Side-chain changes in a nanobody designed against a salmonid chemokine-like protein

The target is a chemokine interleukin-8-like domain-containing protein from Salmoninae, and the sequence used may represent only one domain of it.

Target sequence: MKCVIKCYSFCLLFLTAFLMHRRQRCLCLKTRDRVNSSNIVQSTVHQRSAMCDHVEIVVKLKIPSKHICLNPDSKMGRRIQTKWNLKN

The binder is a nanobody (VHH) of 125 residues, with this starting sequence: QVQLQESGGGLVQAGGSLRLSCAASGRTSGIDTMGWFRQAPGKEREFVATINLRTGETYYTDSVKGRFTISRDNAKNTVYLQMNSLKPDDTAVYYCAAHDDRDDDYSSDDFKFYWGQGTQVTVSS

Predicted structure:
Amino acid sequence: MKCVIKCYSFCLLFLTAFLMHRRQRCLCLKTRDRVNSSNIVQSTVHQRSAMCDHVEIVVKLKIPSKHICLNPDSKMGRRIQTKWNLKN
Amino acid sequence: QVQLQESGGGLVQAGGSLRLSCAASGRTSGIDTMGWFRQAPGKEREFVATINLRTGETYYTDSVKGRFTISRDNAKNTVYLQMNSLKPDDTAVYYCAAHDDRDDDYSSDDFKFYWGQGTQVTVSS
Repeated sequence: MKCVIKCYSFCLLFLTAFLMHRRQRCLCLKTRDRVNSSNIVQSTVHQRSAMCDHVEIVVKLKIPSKHICLNPDSKMGRRIQTKWNLKN
Repeated sequence: QVQLQESGGGLVQAGGSLRLSCAASGRTSGIDTMGWFRQAPGKEREFVATINLRTGETYYTDSVKGRFTISRDNAKNTVYLQMNSLKPDDTAVYYCAAHDDRDDDYSSDDFKFYWGQGTQVTVSS
């Protein structure tokens, strides 16, 4: 019983870790190509990582007051990445 | 469908105060932002203030900063606009607006808002 329980818990830990790596835990589910740039209060570029295998761009807007994701391969997304990389 | 009902407009002397209210009803669970816009005669509707209903974060147009305060009561699905130190230039129809995250069109540059009917604010000199 103890051995079986330890193996089961150990397999659950590895399975959850494996699923996290396979399934990726990206911040963005959907992206926009563009928003009105005067509406952007803040931009953050998240580089590729073990958590997410592609670049993610999160912008904070004032109208509506929320965060949204930009397509990093769009014209606006590439412009934001260039500016971000120069500063960081 | 979301319905917005404004109240609290009226006539006030310059330097006075008013508090606008906007109650949201209907399918309100997806509303992430509410705010106020205004339209003076012969002018386009302009942004006044927004508030994120989840975080409470606020934004204001420059001409109202320090005079207007947007706030929320999530239990009542209601936002308020406290307007102090009113000026004749603040005279307008004030519209409540709400954005529902379920209405996001990711192929569009613009965001959809639900609008109230408007409440008149008149500031006499």

Residues are numbered sequentially along each chain, not by an antibody scheme. The site on the target is strongly basic. It comprises a loop carrying K30, R32, R34 and V35, a second loop from K62 to S65, and neighbouring strand residues including V41, K60, L61, K66 and I68. Every structure and binding outcome described here comes from computational prediction, not measurement. Each mutant is built on, and compared with, the best design so far, called the working design.

1. D110→E, in CDR3, is predicted to make the nanobody bind the target better. Both the old and the new acid only graze target R32, while elsewhere binder Y59 gains packing against target K60. A longer acid may suit the basic surroundings, but the contacts offer no clear explanation. E110 enters the working design.

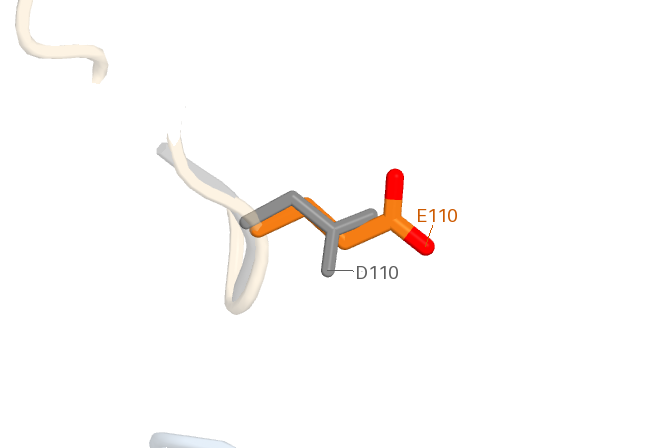
Close-up of D110→E, with no target residue near enough to be drawn; in all close-ups the old side chain is gray, the new one orange and target residues blue. Each close-up shows one of several predicted models, with close polar atoms joined by dashes; a bond that most other predictions lack is treated as absent in the text.

2. In silico, the affinity of the CDR2 mutant N52→Q declines relative to the working design. Asparagine packs against target S65 and hydrogen-bonds to its backbone, whereas glutamine keeps only the packing. Binder E57 trades its backbone hydrogen bond to that serine for a side-chain one and stops packing on target K60, and binder T33 no longer packs on the serine. The extra methylene seems to disturb its neighbours, at a cost that a new salt bridge from binder D101 to target K66 does not cover. N52 stays.

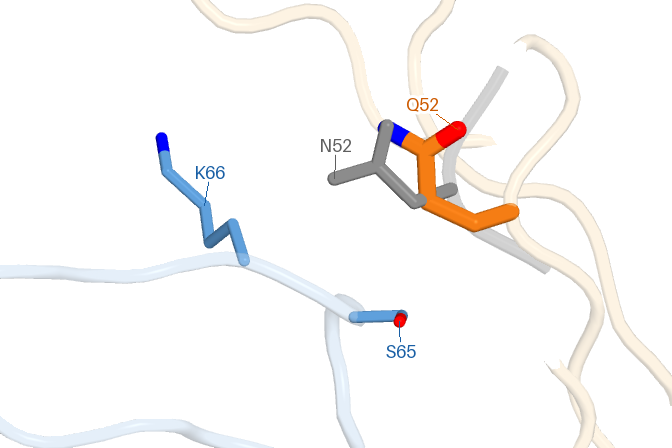
N52→Q beside target S65 and K66.

3. The predicted effect of D32→E in CDR1 together with I51→R in CDR2 is weaker binding. Either acid at binder position 32 forms a salt bridge with target K66, and either residue at 51 only brushes target S65, so the contacts do not account for the decline. Added positive charge near a basic target may be unfavorable, but the two changes cannot be separated. Neither is kept.

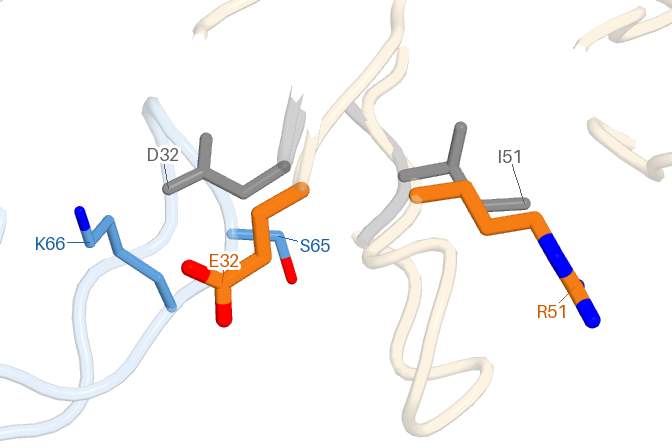
D32→E and I51→R with target S65 and K66.

4. With T33→Y in CDR1, binding is expected to decrease sharply. Threonine lies against target P64 and S65 and hydrogen-bonds to the serine's backbone. Tyrosine extends the packing to target I63, which binder F37 also picks up, but forfeits that bond. Binder T50 also loses its hydrogen bond to the backbone of target K62, and binder N52 and E57 lose packing. The ring is probably too bulky to let the target loop settle, and T33 is retained.

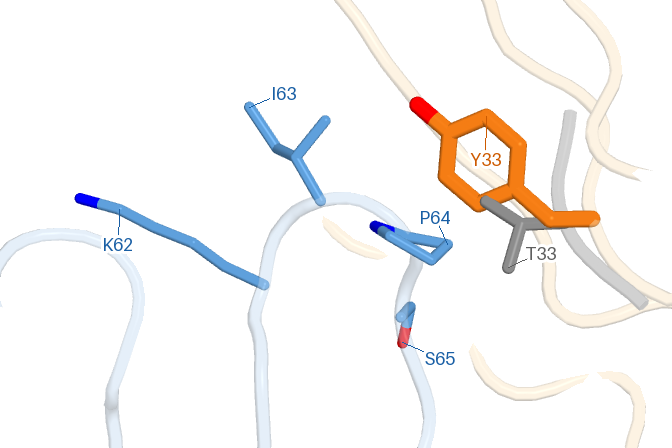
T33→Y against target K62, I63, P64 and S65.

5. Upon F111→L in CDR3, the complex is predicted to form far less readily. Phenylalanine rests on target R32, V35, L61 and P64, spanning both loops of the site. The leucine mutant yields no reliable bound structure, so its contacts cannot be described. Leucine is also hydrophobic, which suggests that the size and flat shape of the ring matter here. F111 remains.

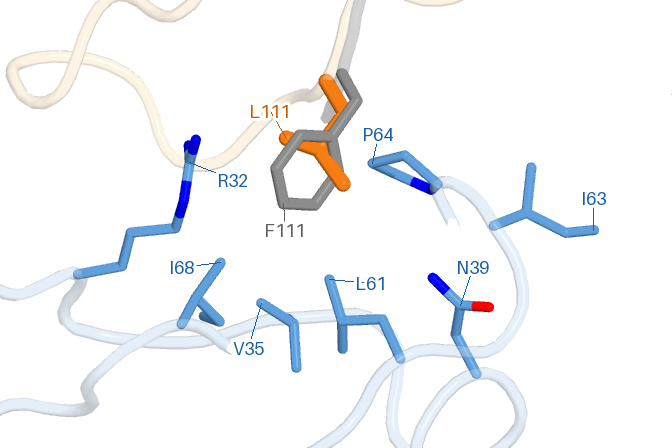
F111→L among target R32, V35, L61, P64 and I68.

6. The CDR2 pair I51→N and Y59→Q is predicted to make the nanobody bind worse. Position 51 goes from marginal contact with target S65 to no consistent contact. Tyrosine 59 lies across target V41, K60, K62 and S65, which glutamine only skims. Binder F47 gains packing on target K62, but binder T33 and E57 lose their hydrogen bonds to target S65. Loss of the ring is a plausible cause, although replacing isoleucine could also unsettle CDR2. Both changes are discarded.

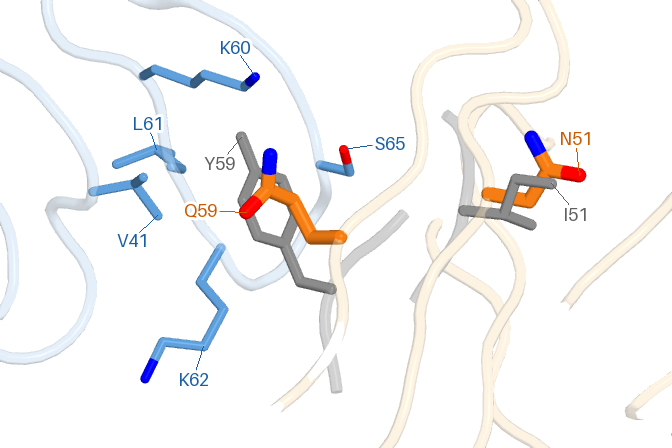
Y59→Q and I51→N near target V41, K60, K62 and S65.

7. The computed affinity of the CDR2 mutant N52→G is on par with the working design. Asparagine's packing and side-chain hydrogen bond at target S65 disappear, but glycine bonds to the same residue through its own backbone. Taken with the glutamine mutant, this suggests that the position tolerates a missing side chain better than a longer one. The working design keeps N52.

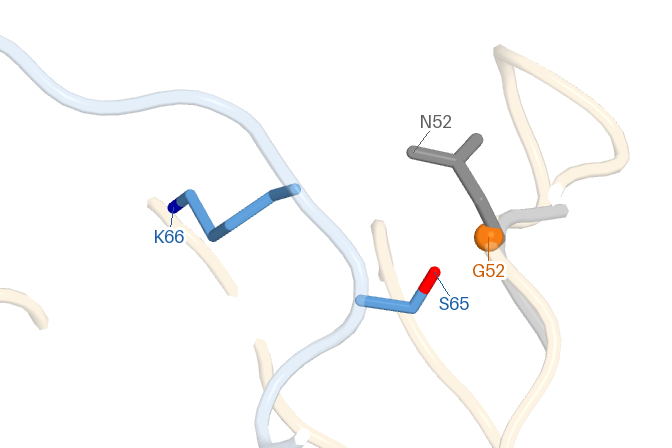
N52→G beside target S65 and K66.

8. Combining Y59→E in CDR2 with S108→W in CDR3 is predicted to make binding much weaker. Glutamate forms a salt bridge with target K60 but gives up tyrosine's packing on target V41 and S65. Tryptophan preserves serine's backbone hydrogen bond to target R32, although binder D105 loses its own, and binder T33 loses its bond to target S65. Complementary charge evidently does not rescue this pair, and the share of each change is unknown. Neither is carried forward.

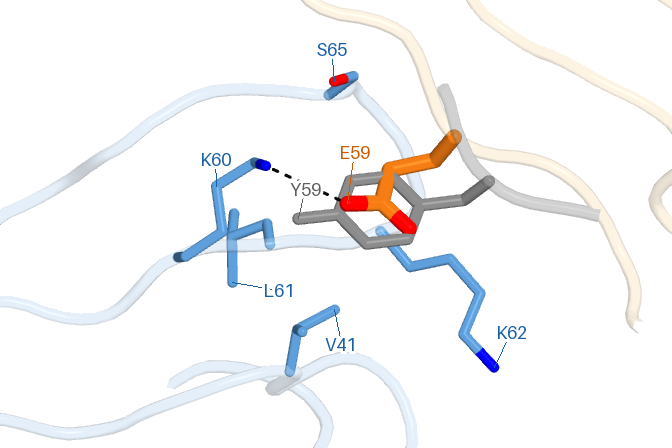
Y59→E with target V41, K60, K62 and S65.

9. For D109→E in CDR3, binding is expected to stay level. Both acids pack against target R34 and form a salt bridge with it, and glutamate additionally reaches target V35. The flexible arginine can presumably accommodate either length. With no clear gain, D109 stays.

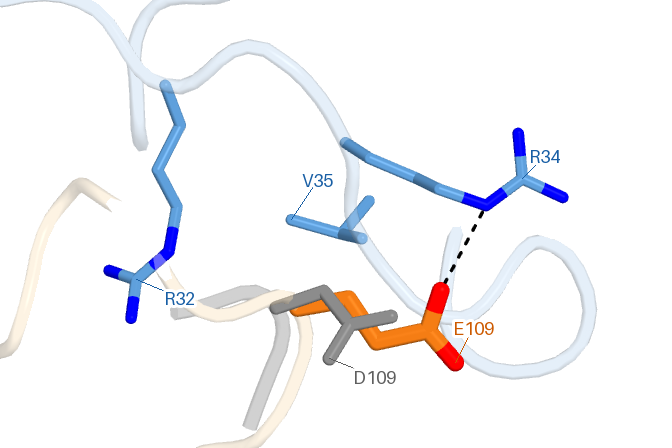
D109→E beside target R32, R34 and V35.

10. With S108→W and D109→N, both in CDR3, the modelled complex forms less readily. Position 108 again keeps its backbone hydrogen bond to target R32. Asparagine still packs on target R34 but cannot form the salt bridge. Binder D101 replaces D104 as a partner of target K66, and binder D105 loses its bond to target R32, as in the earlier mutant containing W108. The missing charge, the bulky indole or both may be responsible, and both changes are dropped.

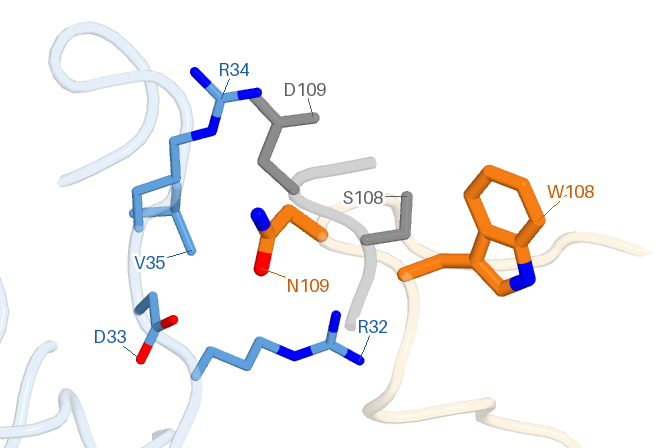
D109→N and S108→W along target R32, D33, R34 and V35.

11. E57→D and Y59→H, both in CDR2, are predicted to make the nanobody bind better. Aspartate retains glutamate's packing and salt bridge with target K60 and its backbone hydrogen bond to target S65. Histidine no longer packs on target K60, but still covers target V41, K62 and S65 and adds a hydrogen bond to the serine. A compact polar ring may suit this surface by supplying both packing and bonding, though neither change is tested alone. Both join the working design.

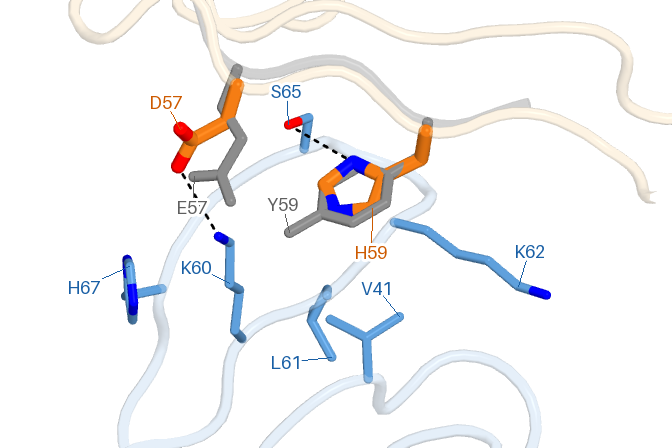
Y59→H and E57→D with target V41, K60, K62 and S65.

12. In silico, affinity declines for the CDR3 mutant Y106→G. Tyrosine packs against target K30 and R32, whereas glycine scarcely reaches the arginine. The loop's polar contacts also shift: binder D101 gains salt bridges to target K30 and K66 and binder H99 gains a hydrogen bond to the latter, while binder D104 loses target K66 and binder D105 loses target R32. The ring probably both covers the long basic side chains and steadies CDR3, which the new pairings do not make up for. Y106 is retained.

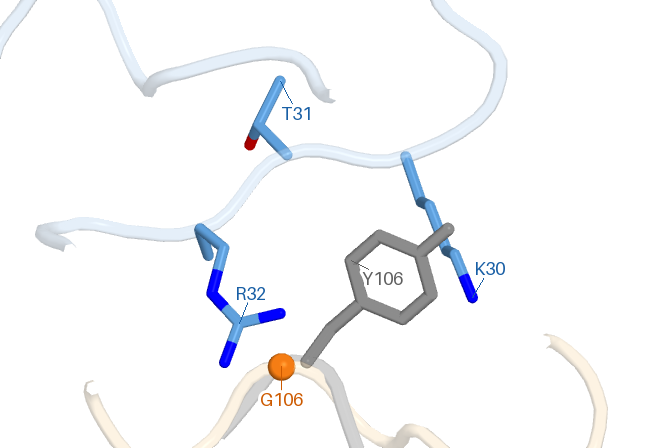
Y106→G beside target K30, T31 and R32.

13. The expected effect of F111→I in CDR3 is much weaker binding. Phenylalanine's packing on target R32, V35, L61 and P64 gives way to a model with no dependable binding arrangement. As with leucine, a branched aliphatic side chain appears unable to fill the space that the ring occupies. F111 stays.

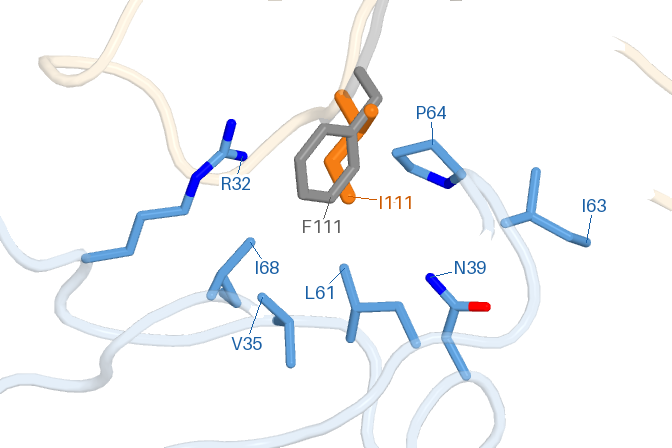
F111→I among target R32, V35, L61, P64 and I68.

14. Once D57→N is introduced in CDR2, binding is expected to decrease. The backbone hydrogen bond to target S65 survives, but the salt bridge and packing with target K60 are lost. Because the two side chains are nearly the same size, and glutamate makes the same contacts as aspartate, the comparison points to negative charge as the useful property. D57 remains.

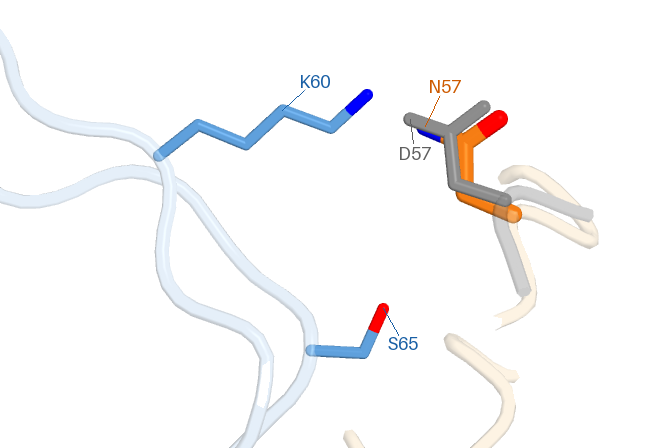
D57→N with target K60 and S65.

15. Upon T33→D in CDR1 and S108→P in CDR3, the complex is predicted to form far less readily. In the working design, binder T33 sits on target P64 and S65 and binder S108 makes a backbone hydrogen bond to target R32. The mutant cannot be placed on the target with any certainty. Aspartate may bury a charge against the target loop, and proline restricts the backbone and lacks an amide hydrogen, so either could be the cause. Neither is adopted.

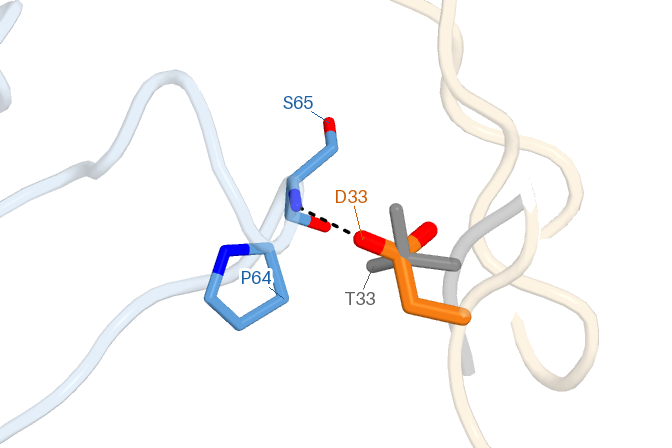
T33→D against target P64 and S65.

16. T33→S, in CDR1, is predicted to make the nanobody bind better. Serine keeps threonine's packing on target P64 and S65 and its hydrogen bond to the backbone of the latter. Binder N52 also gains a bond to target S65 through its own backbone. Removing a methyl group while keeping the hydroxyl may allow the target loop to seat more closely. S33 enters the working design.

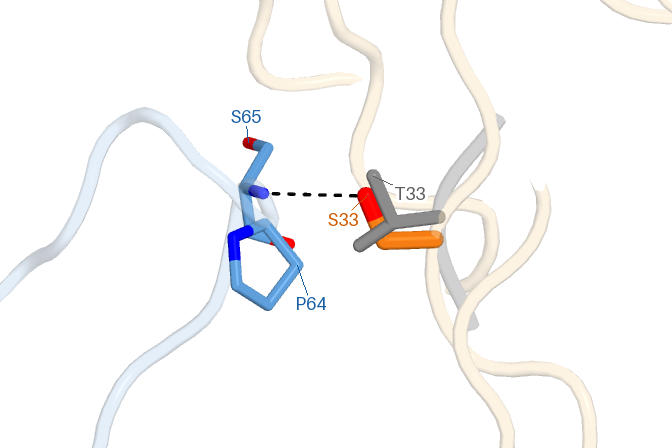
T33→S against target P64 and S65.

17. The computed affinity of the CDR1 mutant S33→N falls far below that of the working design. Asparagine makes the same kinds of contact with target P64 and S65 as serine, and the losses lie around it. Binder D32 stops packing on target K66, binder F37 stops packing on target I63, and binder T50 loses its hydrogen bond to the backbone of target K62. As with tyrosine, a larger side chain seems to displace the target loop. S33 is kept.

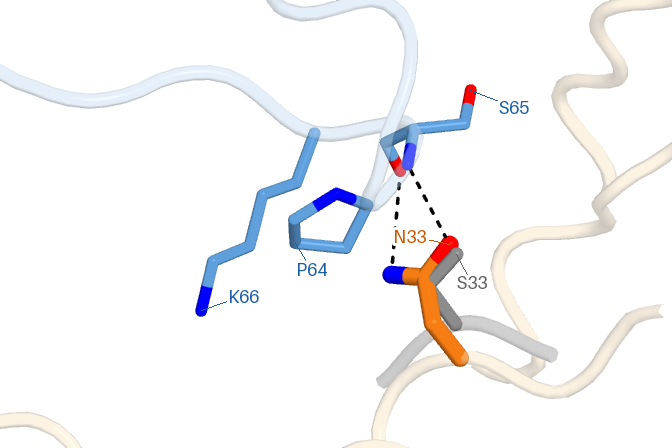
S33→N with target P64, S65 and K66.

18. S33→V in CDR1 with D57→R in CDR2 is predicted to make binding much weaker. No trustworthy complex emerges, so the new contacts are unknown. Valine lacks the hydroxyl with which serine bonds to the backbone of target S65, and arginine puts a positive charge where aspartate pairs with target K60. Either change could be harmful, and both are set aside.

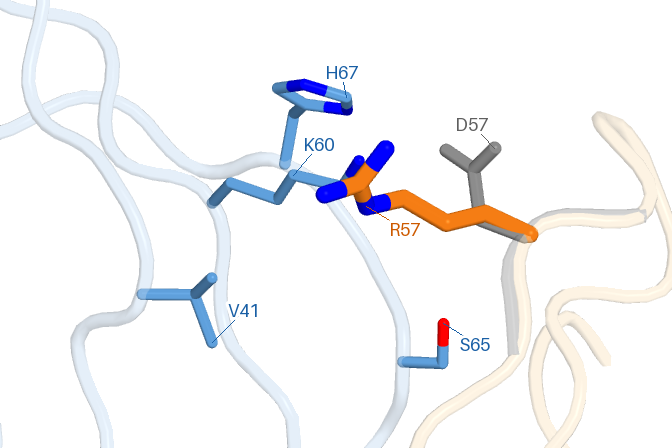
D57→R, with the mutant laid onto the earlier design's pose, near target V41, K60, S65 and H67.

19. With N52→S in CDR2 and F111→M in CDR3, binding is expected to decrease. Serine retains the packing and its own backbone hydrogen bond at target S65, but lacks asparagine's side-chain bond. Methionine packs on target R32 and P64 and loses phenylalanine's contacts with target V35, L61 and I68. Since glycine is tolerated at 52 in an earlier background, the reduced hydrophobic packing is the more probable cause, though it is not isolated. Neither change is kept.

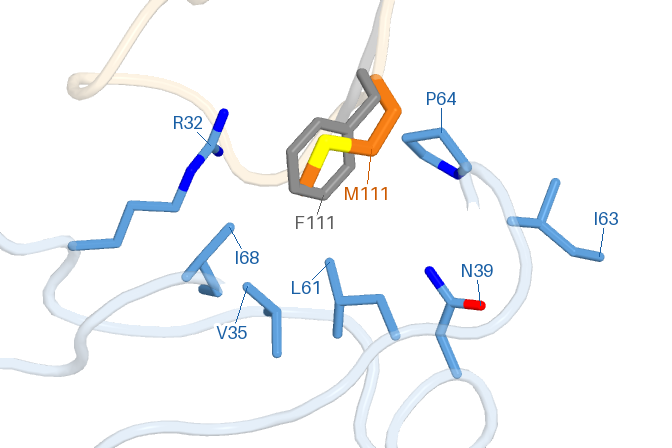
F111→M among target R32, V35, L61, P64 and I68.

The best design overall is that of mutant 16, which carries T33→S, E57→D, Y59→H and D110→E. It is predicted to bind far better than the starting nanobody, and its interface is modelled with confidence.

Final sequence: QVQLQESGGGLVQAGGSLRLSCAASGRTSGIDSMGWFRQAPGKEREFVATINLRTGDTHYTDSVKGRFTISRDNAKNTVYLQMNSLKPDDTAVYYCAAHDDRDDDYSSDEFKFYWGQGTQVTVSS

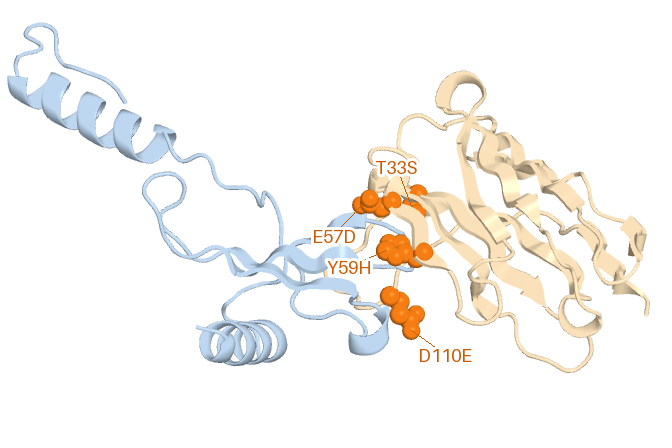
The whole final complex, with the target pale blue, the binder pale orange and the side chains that differ from the start shown as orange spheres.

Against this target, the predictions favor a close fit around the K62 to S65 loop, supported by aromatic packing and a border of acids. Binder position 111 does best with phenylalanine, which covers target R32, V35, L61, P64 and I68, and position 106 with a ring against target K30 and R32. Position 33 calls for a small hydroxyl side chain at target P64 and S65, preferably serine, while 52 accepts asparagine or glycine. An acid at 57 facing target K60 is favored, and aspartate there does well alongside histidine at 59. Either acid serves at 109, opposite target R34, and glutamate is preferred at 110 for reasons that remain unclear. Binder D32 and D104 supply further salt bridges and F37, F47 and F113 pack on target I63, although none of these is tested alone.

The predictions argue against anything larger than threonine at 33, a longer side chain at 52, aliphatic replacements at 111, glycine at 106 and loss of the charge at 57. Tryptophan or proline at 108, glutamine or glutamate at 59, asparagine at 109 and changes at 51 appear only in unfavorable pairs, so the case against them is less certain.